# Mutations in a minibinder designed against a Paenibacillus monooxygenase

Target, an antibiotic biosynthesis monooxygenase from Paenibacillus (possibly a single domain of it): MIAVTNRLRTRKGEGNHLKQRFAKPKRVHHMPGFVSLELMTSTQSEEYDEYVVRTVWQDRESFEGWVNSQQFKEGHARREKADDSIIEFKVTIYDIVHHHLPAESEESVAAATGEQS

Starting design, a 71-residue minibinder: QSLMMALFEFLLIASENANEGQKRVVIYYYQKFLDFMFGGEEEGEVDEEEIREFFKEFMEFKEEFEKEAQQ

Folding the sequences together gives this model.
Amino acid sequence: MIAVTNRLRTRKGEGNHLKQRFAKPKRVHHMPGFVSLELMTSTQSEEYDEYVVRTVWQDRESFEGWVNSQQFKEGHARREKADDSIIEFKVTIYDIVHHHLPAESEESVAAATGEQS
Amino acid sequence: QSLMMALFEFLLIASENANEGQKRVVIYYYQKFLDFMFGGEEEGEVDEEEIREFFKEFMEFKEEFEKEAQQ
Repeated sequence: MIAVTNRLRTRKGEGNHLKQRFAKPKRVHHMPGFVSLELMTSTQSEEYDEYVVRTVWQDRESFEGWVNSQQFKEGHARREKADDSIIEFKVTIYDIVHHHLPAESEESVAAATGEQS
Repeated sequence: QSLMMALFEFLLIASENANEGQKRVVIYYYQKFLDFMFGGEEEGEVDEEEIREFFKEFMEFKEEFEKEAQQ
């Protein structure tokens, strides 16, 4: 599994439009190999606000399939106005080395291990 | 390699390597990448000539970016 993160920084108070932009993941969550999408925000800094779009994919090929599929949707890229509220970005690809989830119930674990009498 | 993958791979590099004169243009291309990937609210009246011109201009900028990185 991999995570692809898009970290954006904006001037304080100028990034609220980014929340609307990611409010509805209408298409990406249908892509083969998609695992999750999160928008995270931090107002901890006094100099900027930070937004991280974190997507998780089963493998890198699944993520690349999504990027490649967007050629036919290029018309959604529009004008225009320079959005000078964004002052910095960084894209990072992570391998997810370990992924721990909440403990399953005893009934679920017993079913998964398949012990029969 | 698709033009969208070329744009993505450029942004991976440019996010750490753009000089001060390049930063605003690199952020512009980043915003366009986000529009392509996540801008799905407006369905699809596509101006194909505008898209071709966008990627033509992008490739010219990418070449200039790479030349400056070599100097």

The site combined strand, helix and loop surfaces. The binder's first helix laid Phe8, Leu11 and Leu12 across target Phe63, Phe89, Val91 and Ile93. Its second helix reached target Asn6 with Tyr30, and target Phe22, Trp66 and Val67 with Met37 and Phe38. Below, residues belong to the binder unless marked as the target's.

All structures and binding outcomes were computational estimates, and none was measured.

## 1. Leu12→Lys + Asp35→Ser + Glu41→Leu + Glu42→Gly

Next to the starting design, this variant was predicted to bind better, and it was carried forward. Ser35 gave up a salt bridge to target Arg21 but hydrogen-bonded to the backbone of target Arg78. Leu41 packed against target Arg21, and Gly42 paired backbones with target Arg79. Closer engagement of this target loop may have outweighed placing Lys12 near the like charge of target Arg60.

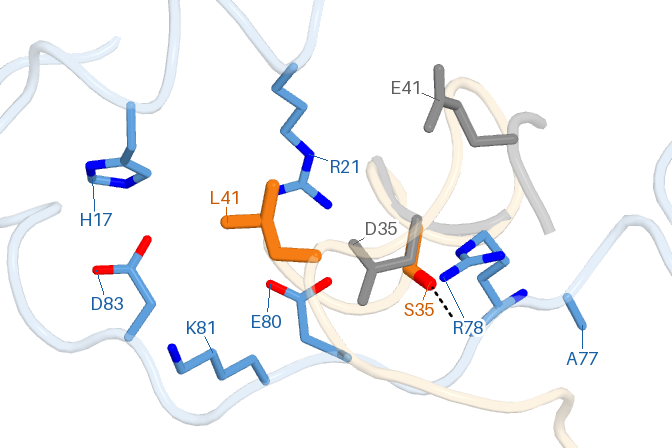
Asp35→Ser and Glu41→Leu near target Arg21, Arg78 and Glu80, with old side chains gray, new ones orange and target residues blue. Each close-up shows one of several predicted models, with close polar atoms joined by dashes; some don't hold up in repeat predictions, and the text doesn't count them.

## 2. Val26→Ala + Tyr30→His + Lys32→Met + Val46→Leu

With these mutations, the binder was expected to bind more tightly, and it became the best design so far. Ala26 and His30 both stayed against target Phe89, and His30 kept the hydrogen bond to target Asn6. Met32 still lay against target Glu80, while Leu46 added target Arg78 to its contacts. Elsewhere, Arg24 gained a hydrogen bond to the backbone of target Asp83. Smaller side chains may have seated the second helix better, though no mutation was isolated.

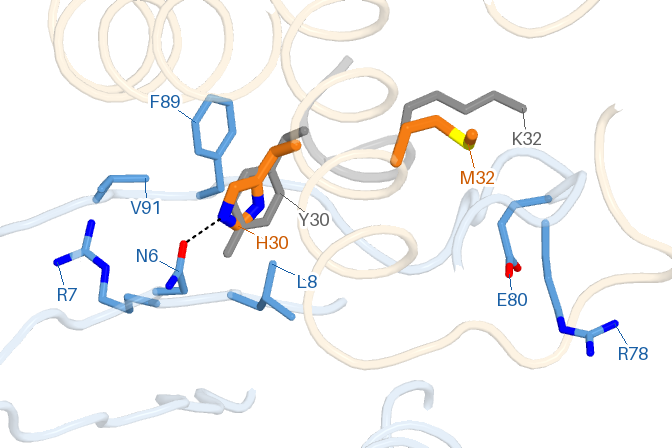
Tyr30→His and Lys32→Met with target Asn6, Leu8, Glu80 and Phe89.

## 3. Gly21→Lys + Lys23→Arg + Ser35→Asp + Ile51→Thr

The computed effect on binding was neutral, so the best design so far was retained. Asp35 exchanged a hydrogen bond with target Glu80 for salt bridges to target Arg21 and Arg79, while Thr51 largely withdrew from target Phe72. Positions 21 and 23 barely took part. Gains and losses apparently balanced, even with the bond between Glu16 and target Lys90 gone.

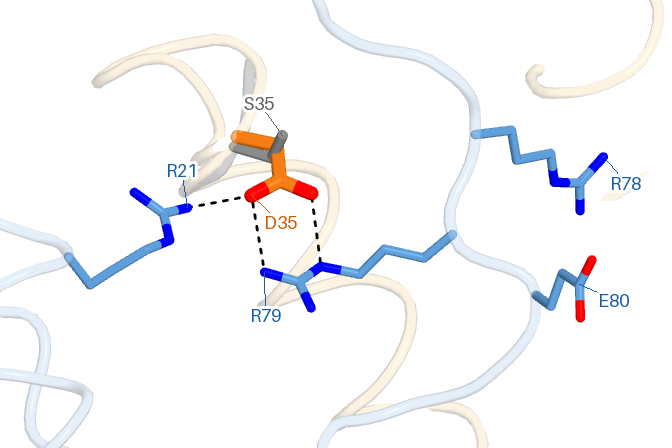
Ser35→Asp among target Arg21, Arg79 and Glu80.

## 4. Ala14→Ile + Arg24→Tyr + Ala26→Gln + Phe36→Val

This set fell far below the best design so far in predicted binding and was dropped. Tyr24 lost arginine's hydrogen bonds to the backbone of target Asp83 and Ile86, and Val36 no longer reached target Ala77. Gln26 bonded to the backbone of target Phe89, but Leu11 and Ser15 left that residue. Added bulk at positions 14 and 26 may have pushed the first helix away.

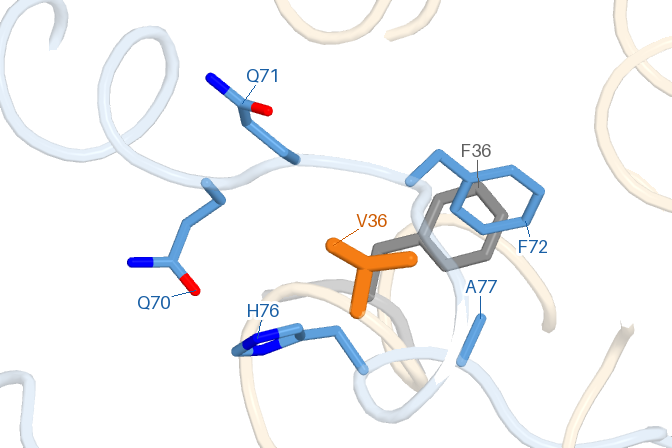
Phe36→Val beside target Phe72 and Ala77.

## 5. Met32→Leu + Phe38→Ile + Glu43→Gly + Phe55→Pro

Compared with the best design so far, this variant was predicted to bind far worse and was discarded. Phe38 had filled a largely hydrophobic pocket; Ile38 still touched target Phe22 and Leu37 but missed target Val53, Thr55 and Trp66. Gly43 lost the backbone pairing with target Arg79, and Leu32 drifted from target Glu80. Pro55 lost contact with target Phe72 and may also have distorted the third helix.

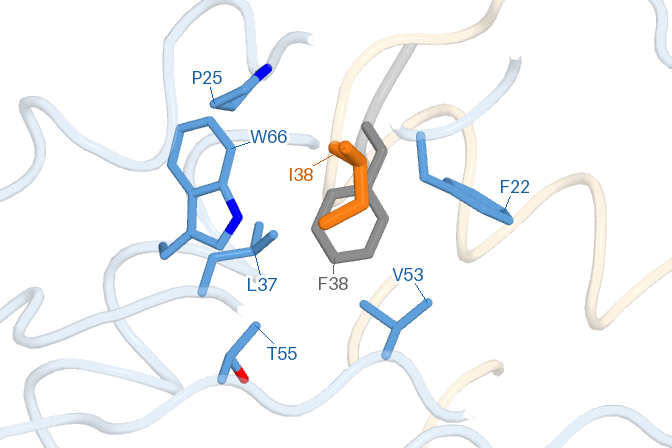
Phe38→Ile with target Phe22, Leu37, Val53, Thr55 and Trp66.

## 6. Ala26→Asp + Glu43→Asp + Gly44→Asn + Glu45→Ile

Once mutated in this way, the binder was modelled to bind much more loosely, and the changes were not kept. Positions 43 and 44 both lost their backbone hydrogen bonds to target Arg79, and Ile45 only grazed target Gly75. The pairing may have relied on glycine's flexibility. Asp26 also placed a carboxylate against target Phe89, probably a costly place to bury charge.

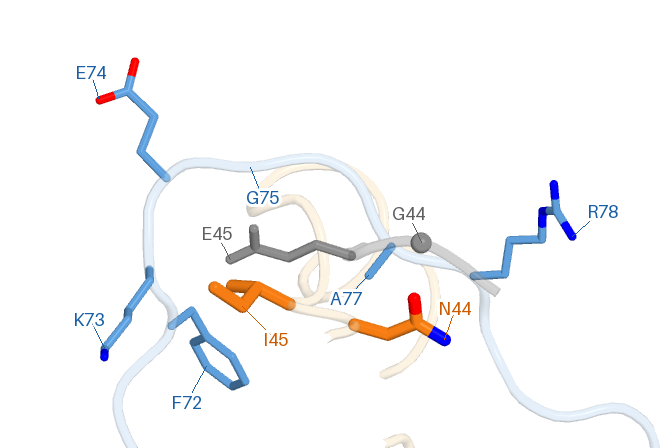
Glu45→Ile and Gly44→Asn near target Gly75, Ala77 and Arg78.

## 7. Phe8→Leu + Ser15→Asp + Leu34→Glu + Met37→Trp

The computed effect on binding was strongly negative, and the variant was set aside. Leu8 kept target Phe63 but lost target Val4, Val91 and Ile93. Glu34 largely abandoned leucine's packing against target Asn6 and Leu8. Trp37 found new hydrophobic partners while leaving target Val67 and Gln70, and Asp15 traded contact with target Phe89 for a salt bridge to target Lys90. These gains apparently could not replace the lost packing.

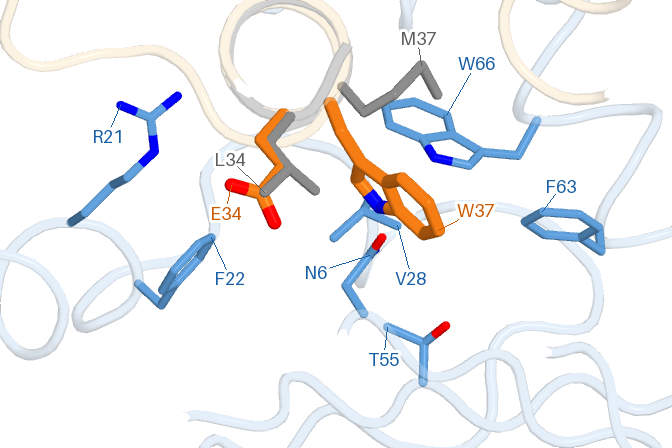
Met37→Trp and Leu34→Glu with target Asn6, Phe22, Phe63 and Trp66.

## 8. Leu3→Pro + Lys12→Ile + Ile13→Leu + Asn17→Lys

This set matched the best design so far in predicted binding and did not replace it. Ile12 packed against target Val91 and Ile93 as lysine had, without the like charge near target Arg60. However, Glu9 lost its salt bridge to that arginine, perhaps cancelling any benefit. The other mutated positions had no lasting target contact before or after.

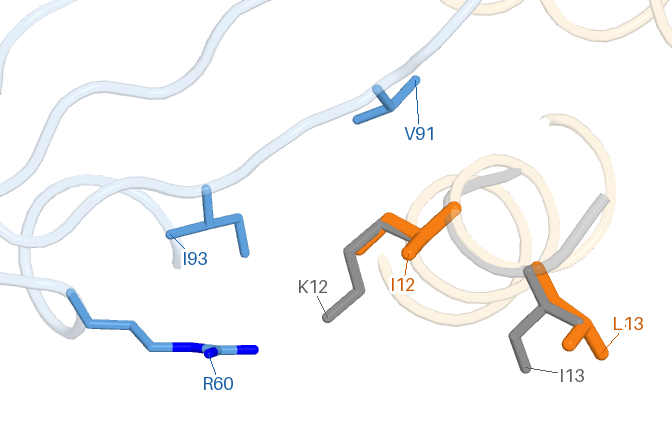
Lys12→Ile and Ile13→Leu near target Arg60, Val91 and Ile93.

## 9. Ala26→Val + His30→Tyr + Arg52→Glu + Met59→Phe

Relative to the best design so far, this variant was predicted to bind worse and was not kept. Val26 and Tyr30 restored the starting residues and touched the same partners as their smaller counterparts, while positions 52 and 59 stayed off the target. Those contacts did not explain the decline. Arg24 did lose its bonds to the target backbone, hinting that the extra bulk shifted the second helix.

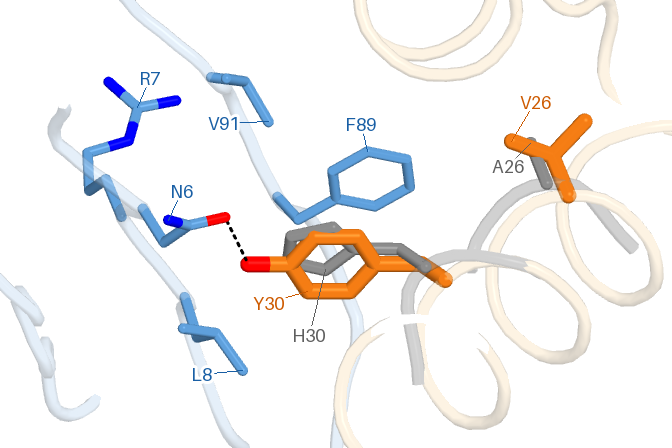
His30→Tyr and Ala26→Val with target Asn6, Leu8 and Phe89.

## 10. Lys12→Ile + Ser35→Asp + Leu41→Glu + Glu48→Pro

With these mutations, the binder was expected to bind about as before, so the best design so far stood. Asp35 again formed salt bridges to target Arg21 and Arg79, whereas Glu41 lost most of leucine's contact with the former. Gln31 released the target backbone as Tyr28 gained hydrogen bonds to target Arg78 and Arg79. Ile12 kept its packing, and Pro48 stayed clear. The target loop seemed to accept alternative polar arrangements.

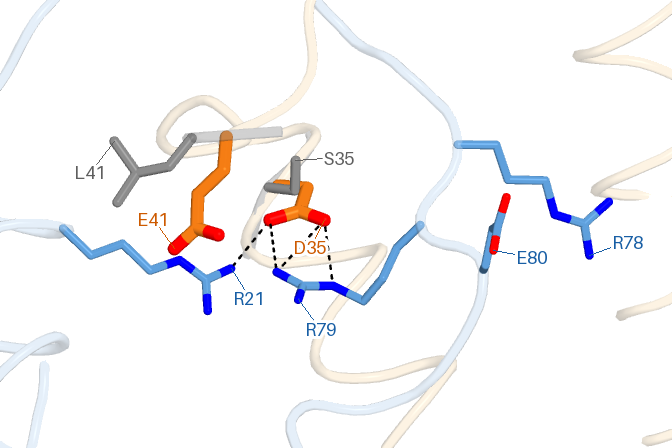
Ser35→Asp and Leu41→Glu among target Arg21, Arg79 and Glu80.

## 11. Met5→Asp + Glu16→Arg + Leu46→Glu + Ile51→Val

The computed effect on binding was negative, and the variant was discarded. Asp5 brought a like charge close to target Glu64, and Arg16 lost glutamate's salt bridge to target Lys90. Glu46 gave up leucine's hold on target Ala77, Arg78 and Arg79, although Val51 still met target Phe72. The binder shifted on the target, plausibly through charge mismatch and lost loop packing together.

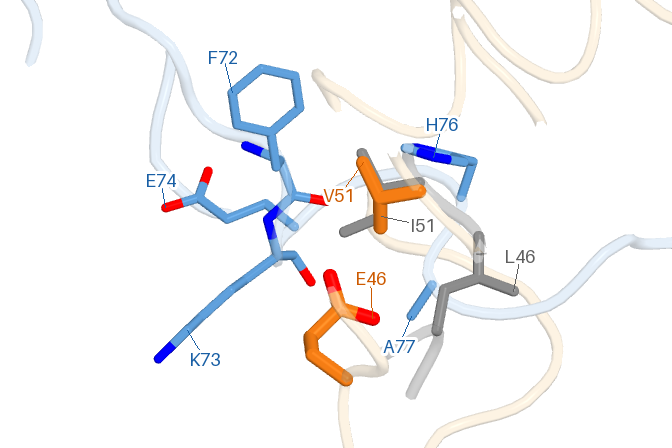
Leu46→Glu and Ile51→Val near target Phe72 and Ala77, with the old binder superimposed on the new pose.

## 12. Phe8→Ser + Glu9→Tyr + Ala26→Gly + Glu45→Leu

This set greatly underperformed the best design so far in predicted binding and was dropped. The binder could not be placed reliably, so its new contacts were unknown. Ser8 removed a large hydrophobic anchor, Tyr9 removed the charge that had paired with target Arg60, and Gly26 may have destabilized its helix. Any of these could have contributed.

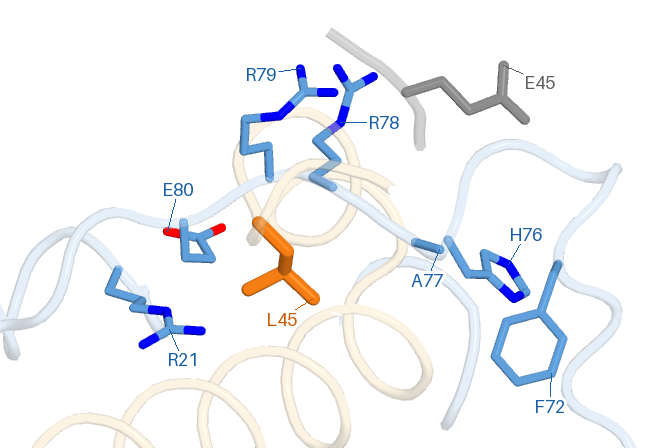
Glu45→Leu near target His76, Ala77 and Arg78, with the variant superimposed on the earlier design's pose.

## 13. Lys23→Arg + Met37→Arg + Leu41→Glu + Glu45→Val

This variant was predicted to bind about as well as the best design so far, which was retained. Arg37 preserved methionine's packing against target Trp66 and Val67, probably through its long aliphatic stem, and added hydrogen bonds to their backbones and to target Ser69. Glu41 stayed against target Arg21, while Arg23 and Val45 made only glancing contact. Arg24 lost its bonds to the target backbone without an evident net cost.

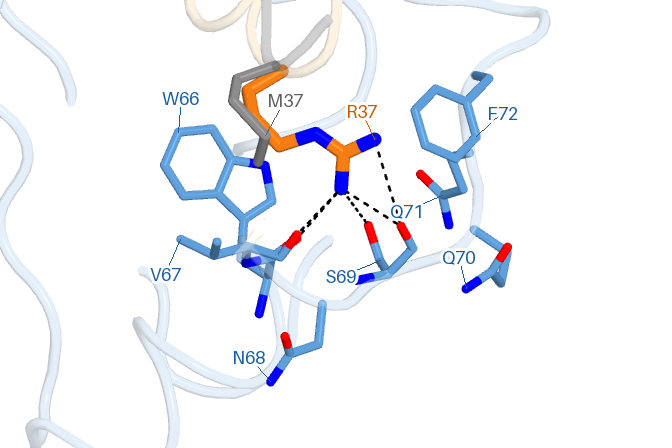
Met37→Arg beside target Trp66, Val67 and Ser69.

## 14. Glu16→Lys + Leu34→Glu + Phe36→Met + Glu45→Tyr

Carrying these mutations, the binder was modelled to bind more loosely, and they were not kept. Tyr45 spread along the target loop from Gly75 to Arg79, and Met36 also broadened its contacts. However, Lys16 lost the salt bridge to target Lys90, and Glu34 lost contact with target Leu8. Extra loop contact apparently did not compensate for mismatched charges elsewhere.

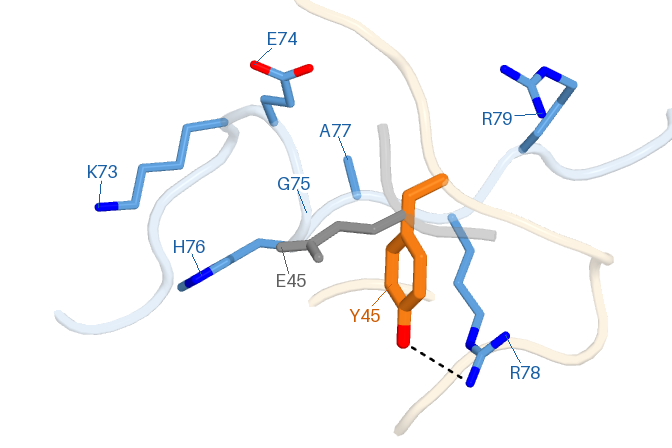
Glu45→Tyr along target Gly75, His76, Ala77, Arg78 and Arg79.

## 15. Ala14→Leu + Arg24→Leu + Met37→Glu + Leu46→Ile

The computed effect on binding was unfavorable, and the variant was set aside. Leu24 could not donate arginine's side-chain hydrogen bonds. Ile46 lost the backbone pairing with target Ala77 and the packing against target Arg79. Glu37 hydrogen-bonded to target Trp66 but put an acid on a hydrophobic surface, while Leu14 stayed marginal. The penalty may have been shared among several positions.

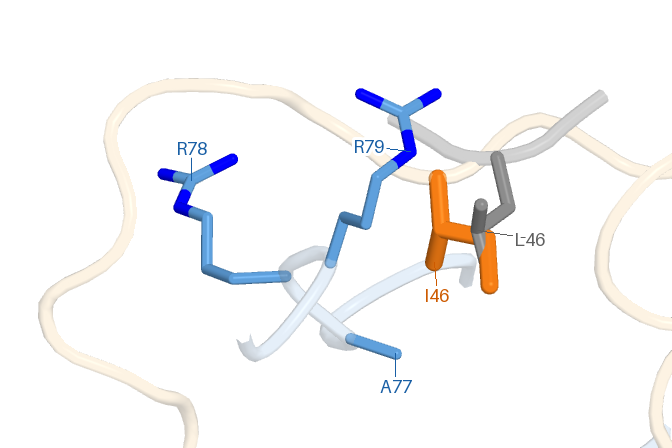
Leu46→Ile beside target Ala77, Arg78 and Arg79.

## 16. Ser2→Asp + Ser35→Arg + Gly39→Glu + Glu45→Asp

This set was level with the best design so far in predicted binding and was not carried forward. Arg35 formed a salt bridge to target Glu80, Glu39 reached target Lys26, and Asp45 paired backbones with target His76 and Ala77. Asp2 lost serine's hydrogen bond to target Asn68, and some packing by Met32, Phe36 and Leu41 disappeared. Lying between opposite target charges may have let position 35 accept either sign.

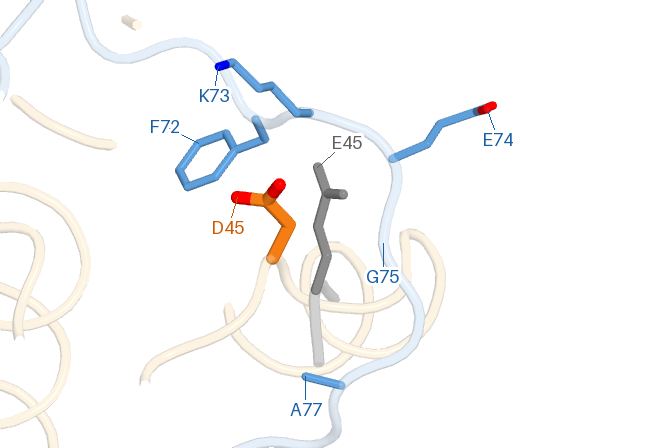
Glu45→Asp near target Lys73, Gly75 and Ala77.

## 17. Ser2→Ile + Met4→Val + Gln31→Gly + Phe36→Trp

Against the best design so far, this variant was predicted to bind worse and was discarded. Gly31 lost glutamine's hydrogen bonds to the backbone of target Lys81 and Asp83. Val4 and Trp36 both left target Phe72, meeting target Gln71 and Gln70, respectively, and Ile2 also bonded to target Gln71 through its backbone. Weaker packing around that target phenylalanine may have contributed.

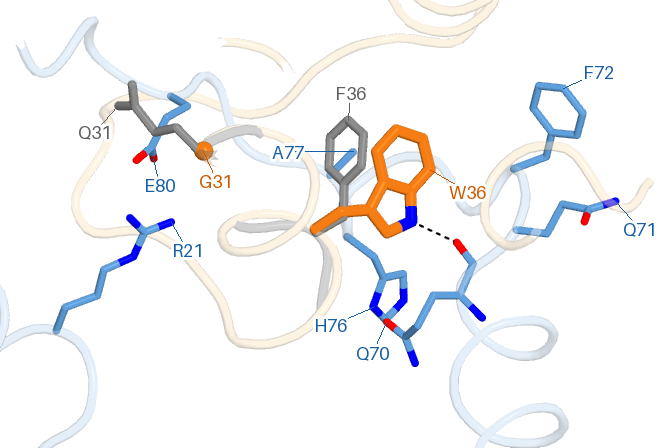
Gln31→Gly and Phe36→Trp with target Arg21, Gln70, Phe72 and Ala77.

## 18. Arg24→Leu + Ala26→Ile + Gln31→Val + Glu43→Asp

With these mutations in place, the binder was expected to bind far more loosely, and they were dropped. Leu24, Val31 and Asp43 each lost hydrogen bonds to the backbone of the target loop spanning Arg79 to Ile86. Ile26 still met target Phe89, but Leu11 no longer did, again suggesting crowding. Losing several loop attachments at once probably added to the cost.

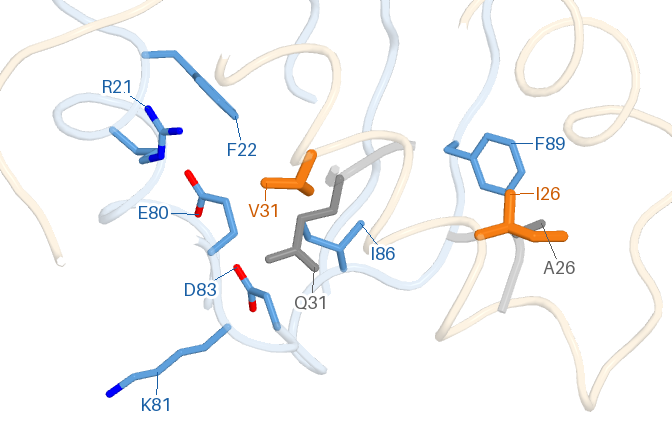
Gln31→Val and Ala26→Ile with target Glu80, Lys81, Asp83 and Phe89.

## 19. Lys12→Leu + Met32→Lys + Met59→Phe + Glu64→Gln

The computed effect on binding was flat, and the best design so far was retained. Leu12 kept the packing against target Val91 and Ile93, while Lys32 exchanged contact with target Glu80 for a hydrogen bond to the backbone of target Arg78. Positions 59 and 64 remained off the target. Restoring the starting Leu12 and Lys32 cost nothing evident, suggesting that the earlier gains arose elsewhere.

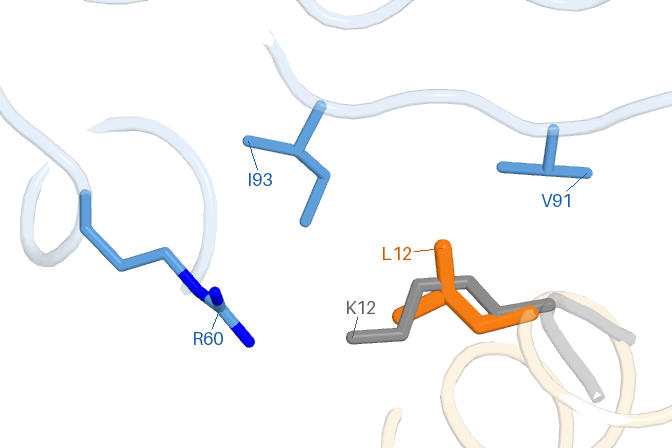
Lys12→Leu beside target Arg60, Val91 and Ile93.

## The best design and what the predictions favored

The best design overall was variant 2, which also carried the mutations of variant 1: QSLMMALFEFLKIASENANEGQKRVAIYYHQMFLSFMFGGLGEGELDEEEIREFFKEFMEFKEEFEKEAQQ

It was predicted to bind far better than the starting design, with a confidently modelled interface.

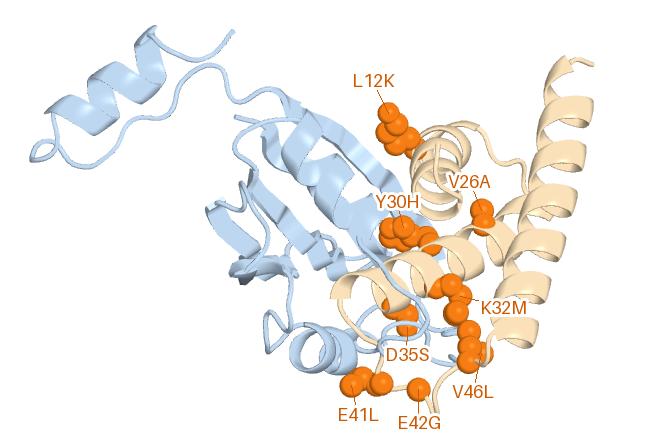
The final complex, with the target pale blue, the binder pale orange and side chains that differ from the start shown as orange spheres.

Because mutations came in groups, these preferences were inferences. The predictions favored a hydrophobic center: Phe8 against target Val4, Phe63, Val91 and Ile93, Phe38 between target Phe22 and Trp66, Leu34 against target Leu8, and Phe36 beside target Phe72. Position 37 suited a long, flexible side chain, either methionine or arginine. Near target Phe89 and Asn6, the compact pair Ala26 and His30 fared best, and every variant replacing Ala26 was predicted to bind worse.

Around this center, the predictions favored an acid at position 16 facing target Lys90, and hydrogen-bond donors at positions 24 and 31, although individual bonds could be traded away. They also favored keeping Glu43, Gly44 and Leu46, whose backbones paired with the target loop at Ala77 and Arg79. Positions 12, 32, 35 and 41 were more permissive.

The predictions argued against shrinking the aromatic anchors, enlarging position 26, placing acids at positions 5, 34 or 46, reversing the charge at position 16, and disrupting the backbone pairing between the binder and target loops.